The target is the phosphomevalonate dehydratase small subunit-like domain-containing protein.

Target sequence: MADDVIRCRGLVKGRAGGDALVAPTTLSFWGEVDPVTGRIIAPGHPLEGECLRGKVLVIRSTKGSSATPLVMGLAHQAGNAPVALVNTEVDSLAALGCVVNRIPMVAELDTDPFQAIKTGDYVLVDADEGTLVVTRSPEHSSRSV

Starting minibinder sequence: HRERLERYVRRLLRETRGVLREARGLAEELAREGGDAVVYANILFDAIGSFEDLMRELAEEKNYPKKSLLAAILAYNKKGLIRFIEYVRQ

The predicted pose of the binder on its target:
Amino acid sequence: MADDVIRCRGLVKGRAGGDALVAPTTLSFWGEVDPVTGRIIAPGHPLEGECLRGKVLVIRSTKGSSATPLVMGLAHQAGNAPVALVNTEVDSLAALGCVVNRIPMVAELDTDPFQAIKTGDYVLVDADEGTLVVTRSPEHSSRSV
Amino acid sequence: HRERLERYVRRLLRETRGVLREARGLAEELAREGGDAVVYANILFDAIGSFEDLMRELAEEKNYPKKSLLAAILAYNKKGLIRFIEYVRQ
Repeated sequence: MADDVIRCRGLVKGRAGGDALVAPTTLSFWGEVDPVTGRIIAPGHPLEGECLRGKVLVIRSTKGSSATPLVMGLAHQAGNAPVALVNTEVDSLAALGCVVNRIPMVAELDTDPFQAIKTGDYVLVDADEGTLVVTRSPEHSSRSV
Repeated sequence: HRERLERYVRRLLRETRGVLREARGLAEELAREGGDAVVYANILFDAIGSFEDLMRELAEEKNYPKKSLLAAILAYNKKGLIRFIEYVRQ
């Protein structure tokens, strides 16, 4: 039921919205994502099997390897990159990849996103204004009632 | 040819060192500015460290298929850093 507004810092400008994929972990594009399918392939990852295409990805960081911008580029070329990235930690390699591929990126949220956002919620990322608007999934709202 | 790859790698490393000097200058400027600019300074400092590590690995690598892959990664990252510098300055 509730639409929540979270304040944040826009690191790479732009506006995009999509269903959220949320994990309080890292996700390395190198090794954990198949850019050809957009699927997370890391065994045991909280988001294993999910597809990044069209999604707002909410994670701690993409810390993995220097290949992160290249794999983000391959995913973007295949139409499988996330539409926006929400990170809680400094992530310079993700920022470079996001700039090249024009993926809005935010950080420094005023609220813990891993508590405030659930996988399946709709998130409108506005990196120009520094806001996230979270629309609760009907499934999550009905579960609580 | 191996010699072509080595010439390309030398040029790529030289050009990248130039971009890193520009990035460091900008990061230092942003750090002195303070406030909201500090986040961009921190991103640039972190990126510089990552670049230096990758450049060292590329320069020392003797396996030519792997050296070619590392060069492709560095070339893409260099483009990203150039665009990030441009983005921060606007």

All structures and outcomes here are computed predictions, and none has been tested by experiment.

## Round 1: D46E

Is the binder worse after D46E than the incumbent, the best design so far? No, it is predicted to bind about the same. Asp46 on binder helix 2 touches and hydrogen-bonds to target Ser92. The longer glutamate also bonds to that serine's backbone, without evident benefit. The starting design stays.

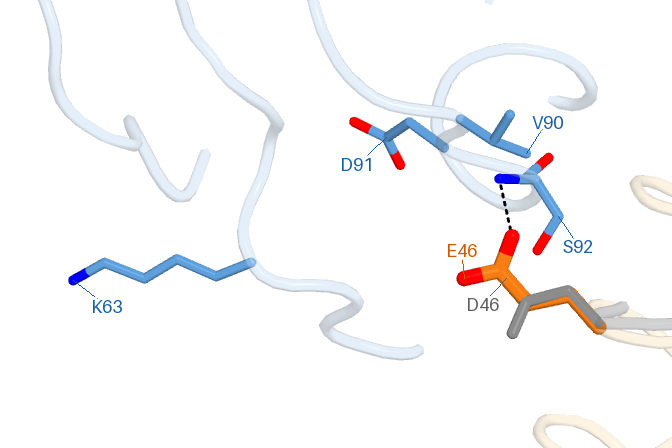
D46E near target Val90 and Ser92, with the old side chain gray, the new one orange and target residues blue. Throughout, dashed lines are the polar contacts of just the one model drawn; the discussion ignores those that don't recur across predictions.

## Round 2: S50E

How does S50E compare with the incumbent in affinity? The predictions match closely. Ser50 on binder helix 2 grazes target Leu93, while glutamate rests against it. A charged side chain may gain little from meeting a leucine, and Ser50 stays.

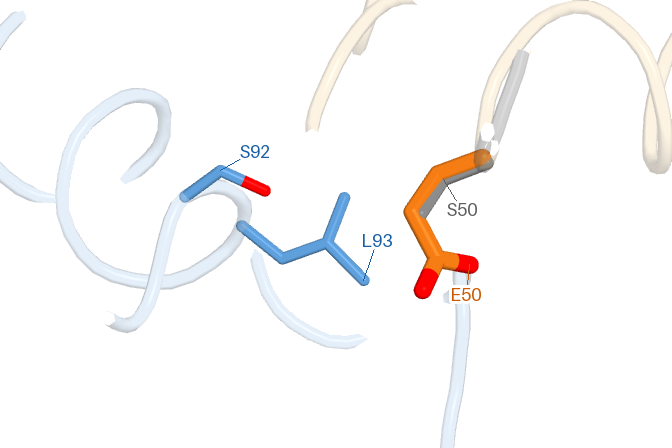
S50E beside target Ser92 and Leu93.

## Round 3: R83D

Is the R83D variant a poorer binder than the incumbent? No, it is modelled as equivalent. Arg83 on binder helix 3 leans on target Val100, whereas aspartate only skims Val99 and Val100. Neither charge seems preferred beside these nonpolar residues, and the edit is dropped.

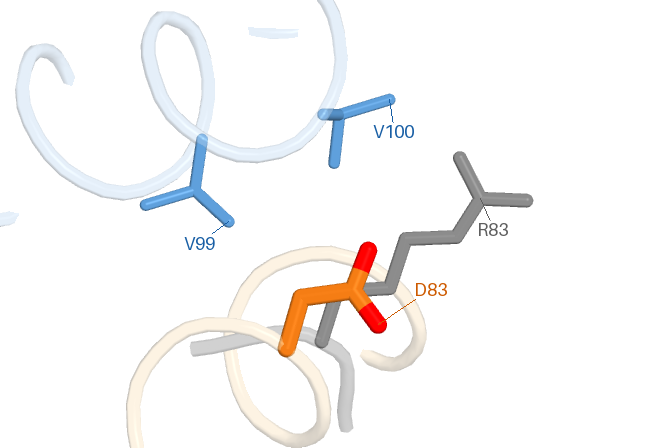
R83D beside target Val99 and Val100.

## Round 4: Y76W

Does Y76W leave the binder worse than the incumbent? Yes, it is predicted to bind worse. Tyr76 on binder helix 3 lies against target Pro69, Leu70 and Val100. Tryptophan trades Pro69 for Gly73, suggesting that the larger ring sits less well. New contacts from binder Arg83 and Phe84 do not compensate, so tyrosine stays.

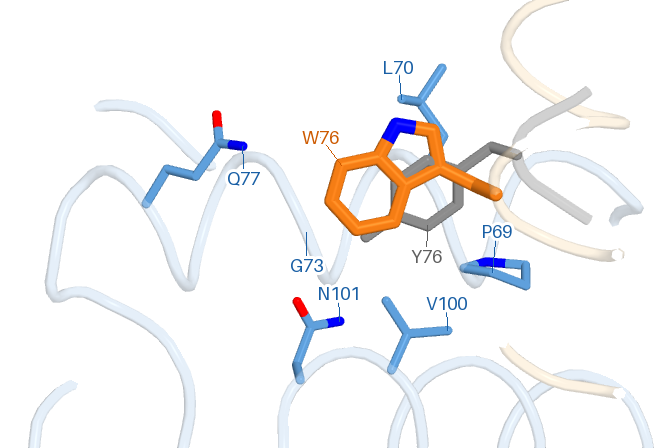
Y76W among target Pro69, Leu70, Gly73 and Val100.

## Round 5: F84V

How does the affinity of F84V compare with the incumbent's? It is predicted to fall short. Phe84 on binder helix 3 meets target Leu96 and Val99, as does valine. Among other shifts, binder Tyr87 loses its hold on target Leu11, and binder Tyr76 leaves target Val100. The smaller, branched side chain may fill the space poorly and unsettle the helix. Phe84 stays.

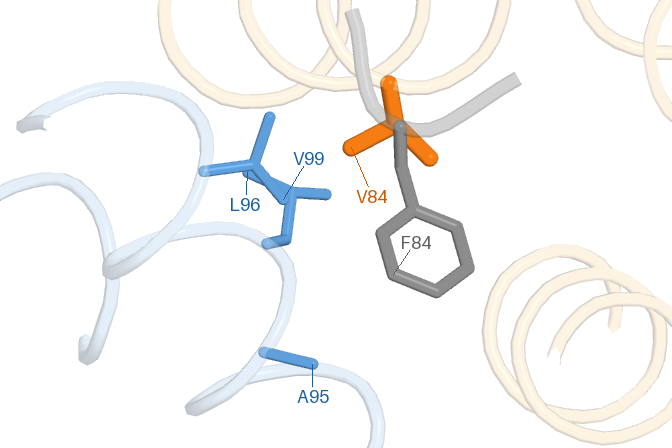
F84V beside target Ala95, Leu96 and Val99.

## Round 6: I73M

Is I73M a poorer binder than the incumbent? No, its computed binding is equivalent. At position 73 on binder helix 3, both side chains contact target Ser66 and Ala67, so either nonpolar shape seems adequate. Helix 2 gains contacts, while binder Tyr87 loses a hydrogen bond to the backbone of target Lys13. Ile73 stays.

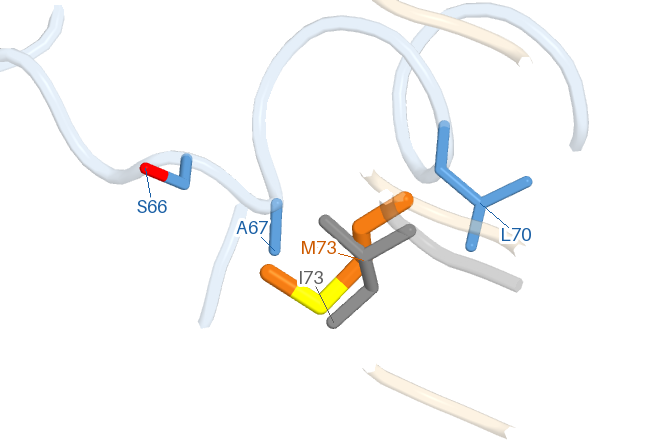
I73M near target Ser66, Ala67 and Leu70.

## Round 7: L81R

Is the binder worse after L81R than the incumbent is? Yes, it is predicted to bind far worse. Leu81 on binder helix 3 only brushes target Leu96. The variant cannot be placed reliably on the target, so contacts cannot explain the loss. Leucine may support the binder's own core, where a charge would be costly. It is retained.

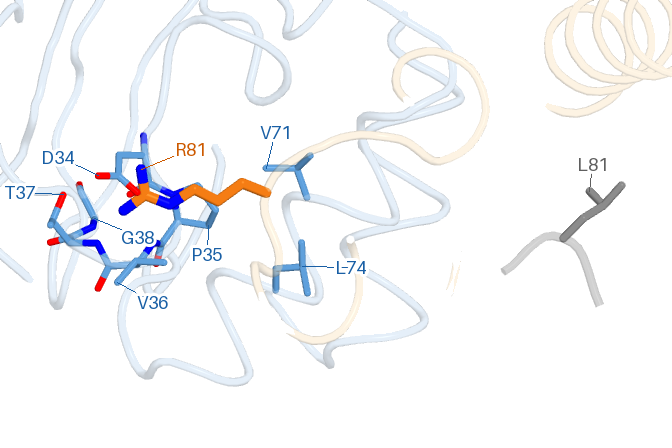
L81R laid onto the earlier design's pose, with target Asp34 to Gly38, Val71 and Leu74.

## Round 8: R83A

How does R83A compare with the incumbent in affinity? It is predicted to outperform it. Binder Arg83 lies against target Val100, while alanine only grazes Val99, so added contact does not explain the gain. Since aspartate brought no improvement, the benefit may come from having a small, uncharged residue beside these valines. R83A is carried forward.

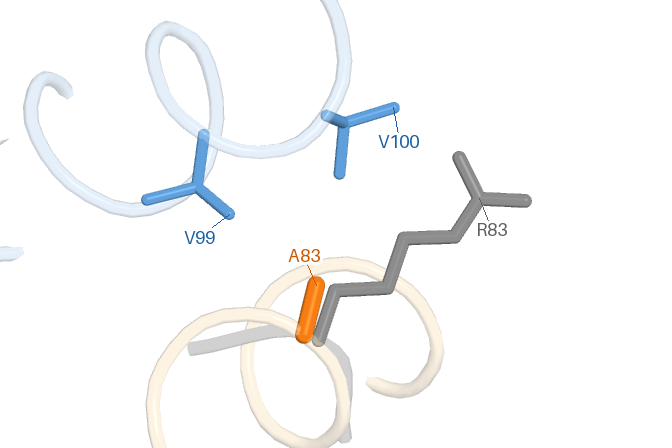
R83A beside target Val99 and Val100.

## Round 9: Y76L

Is Y76L a poorer binder than the new incumbent? Yes, it is modelled as poorer. In this incumbent, binder Tyr76 also hydrogen-bonds to target Asn101. Leucine keeps target Pro69 and Leu70 but loses both Val100 and that bond, probably because it is shorter and has no polar tip. Tyr76 stays.

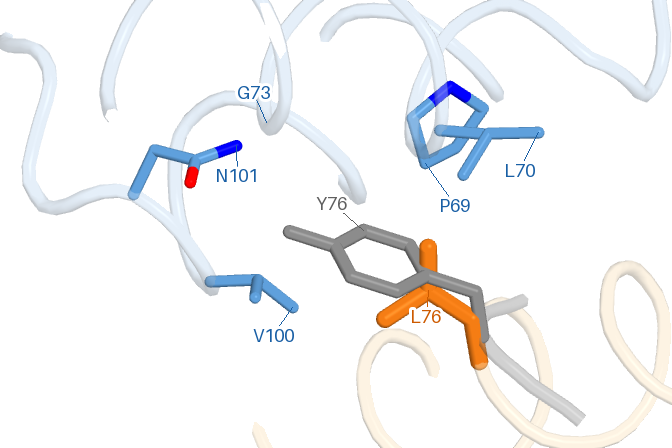
Y76L among target Pro69, Leu70, Val100 and Asn101.

## Round 10: S50K

Does S50K leave the binder worse than the incumbent? No, it is expected to bind about the same. Binder Ser50 now rests on target Leu93, and lysine keeps that contact while reaching Gly64. With either charge tolerated, this position looks undemanding. Ser50 stays.

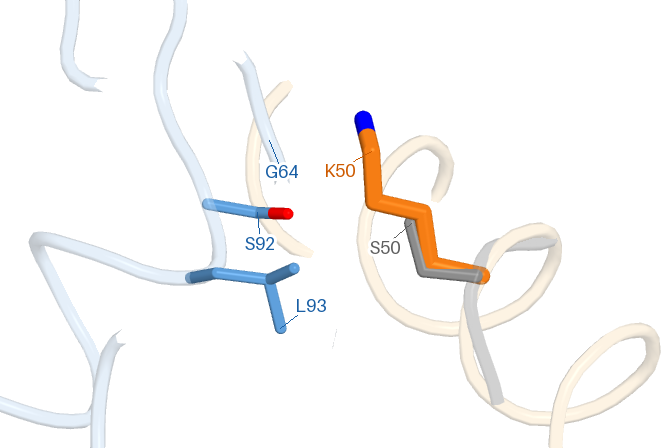
S50K near target Gly64, Ser92 and Leu93.

## Round 11: R11E

Where does R11E stand against the incumbent in affinity? The two are predicted to match closely. Position 11 on binder helix 1 makes no lasting target contact as either arginine or glutamate, which probably explains why reversing its charge matters so little. The edit is dropped.

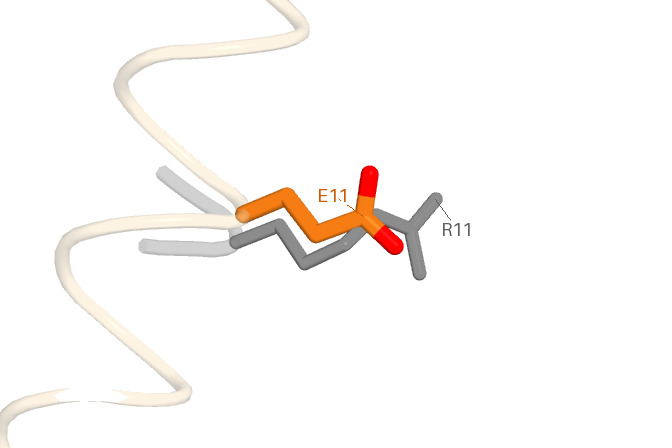
R11E, with no target residue near enough to be drawn.

## Round 12: F84W

Is the F84W variant a poorer binder than the incumbent? Yes, its computed binding is poorer. Tryptophan keeps the contacts of binder Phe84 with target Leu96 and Val99 and adds Ala95, while binder Val39 loses target Leu11. With smaller and larger replacements both falling behind, the space seems sized for phenylalanine, which stays.

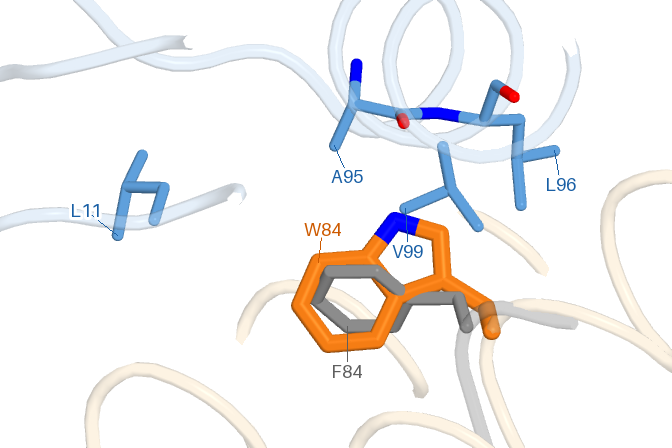
F84W among target Leu11, Ala95, Leu96 and Val99.

## Round 13: F51V

Is the binder worse after F51V than the incumbent is? No, predicted binding is about the same. Phe51 on binder helix 2 touches target Leu96, whereas valine has no consistent target contact. That contact may be dispensable, or offset as binder Val39 and Ile43 settle against target Val90. Phe51 stays.

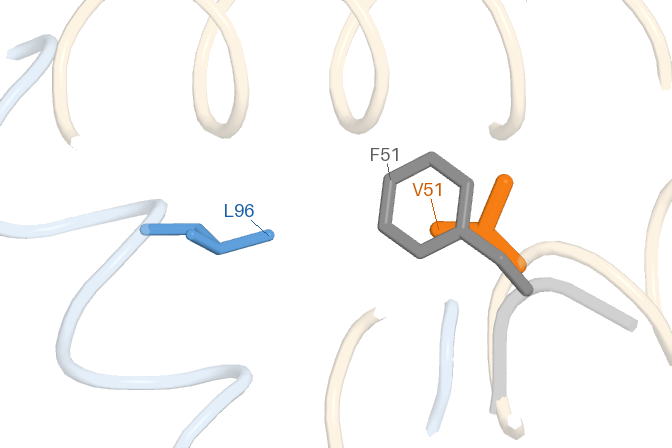
F51V beside target Leu96.

## Round 14: Y76F

How does Y76F compare with the incumbent in affinity? It falls short in the prediction. Like binder Tyr76, phenylalanine meets target Pro69, Leu70 and Val100, but it lacks the hydroxyl that bonds to Asn101. This suggests that the hydroxyl contributes beyond what the ring supplies. Tyrosine stays.

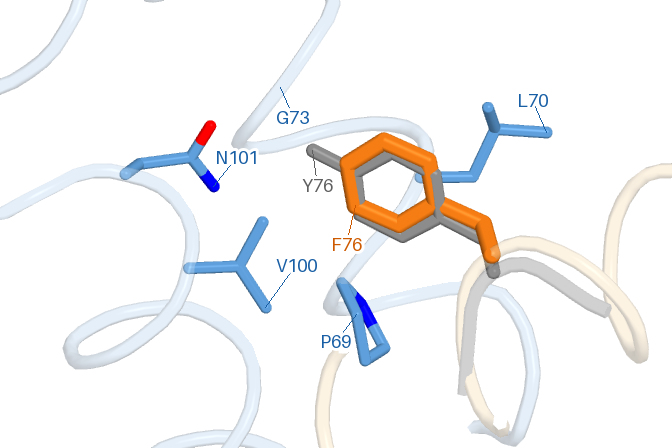
Y76F among target Pro69, Leu70, Val100 and Asn101.

## Round 15: V39W

Is V39W a poorer binder than the incumbent? Yes, it is predicted to be poorer. Val39 on binder helix 2 contacts target Arg9, Leu11 and Glu108. Tryptophan adds Val90 and Ala107, but binder Tyr76 loses its bond to target Asn101. The extra bulk may shift how the whole binder sits. Val39 stays.

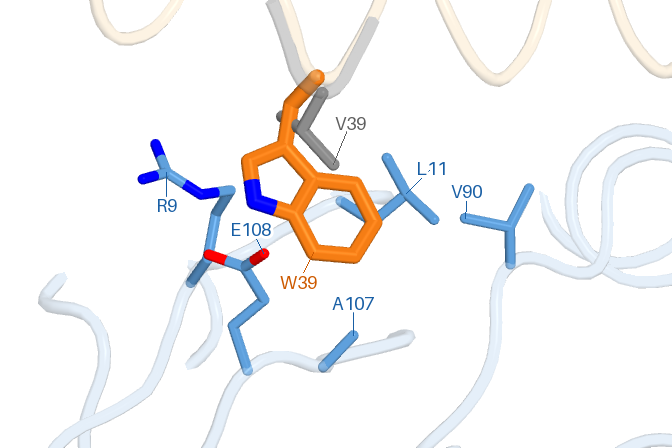
V39W among target Arg9, Leu11, Val90, Ala107 and Glu108.

## Round 16: G80A

Does G80A leave the binder worse than the incumbent? No, it is predicted to bind better. Gly80 on binder helix 3 scarcely reaches target Leu96 and Val100, while alanine nestles against both. Its methyl group probably fills a nonpolar gap and may also steady the helix. Elsewhere, binder Tyr40 gains a hydrogen bond to the backbone of target Leu11, and binder Val39 and Ile43 reach target Val90, with Ile43 leaving Leu11. G80A is carried forward.

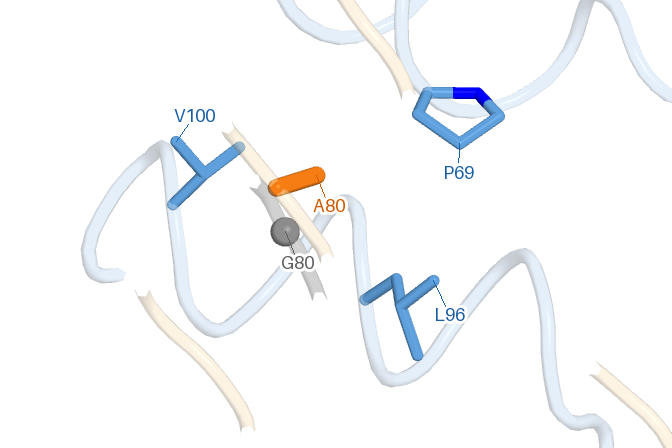
G80A near target Pro69, Leu96 and Val100.

## What this target wants

The best design overall is G80A/R83A, which is predicted to bind far better than the starting design.

Final sequence: HRERLERYVRRLLRETRGVLREARGLAEELAREGGDAVVYANILFDAIGSFEDLMRELAEEKNYPKKSLLAAILAYNKKALIAFIEYVRQ

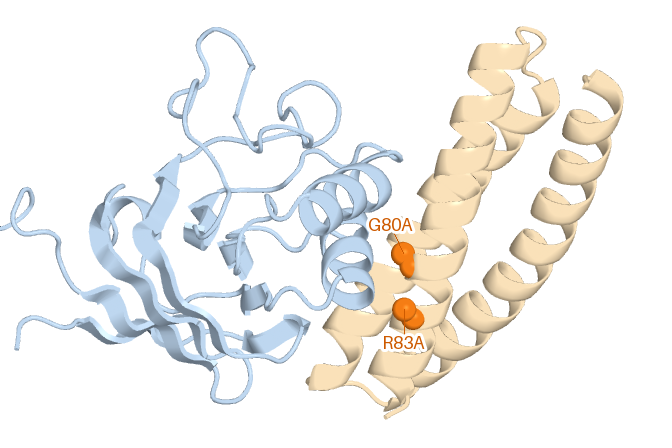
The final complex, with the target pale blue, the binder pale orange and the G80A/R83A side chains as orange spheres.

The predictions favor a closely fitted nonpolar face on binder helix 3, set against target Leu96, Val99 and Val100. Alanine is the best residue tried at binder positions 80 and 83, and phenylalanine at 84. Position 76 favors tyrosine, whose ring covers target Pro69, Leu70 and Val100 while its hydroxyl bonds to Asn101.

Around this patch, the modelled binder forms a salt bridge from Asp36 to target Arg9, and hydrogen bonds from Tyr40, Asn77 and Tyr87 to the target's backbone. These positions were not edited, so their importance is untested. Binder positions 11, 46, 50, 51 and 73 tolerate the replacements tried without a clear gain.

The predictions argue against tryptophan at binder positions 39, 76 and 84, valine at 84, losing the hydroxyl at 76, a charge at 83 and, most strongly, arginine in place of Leu81.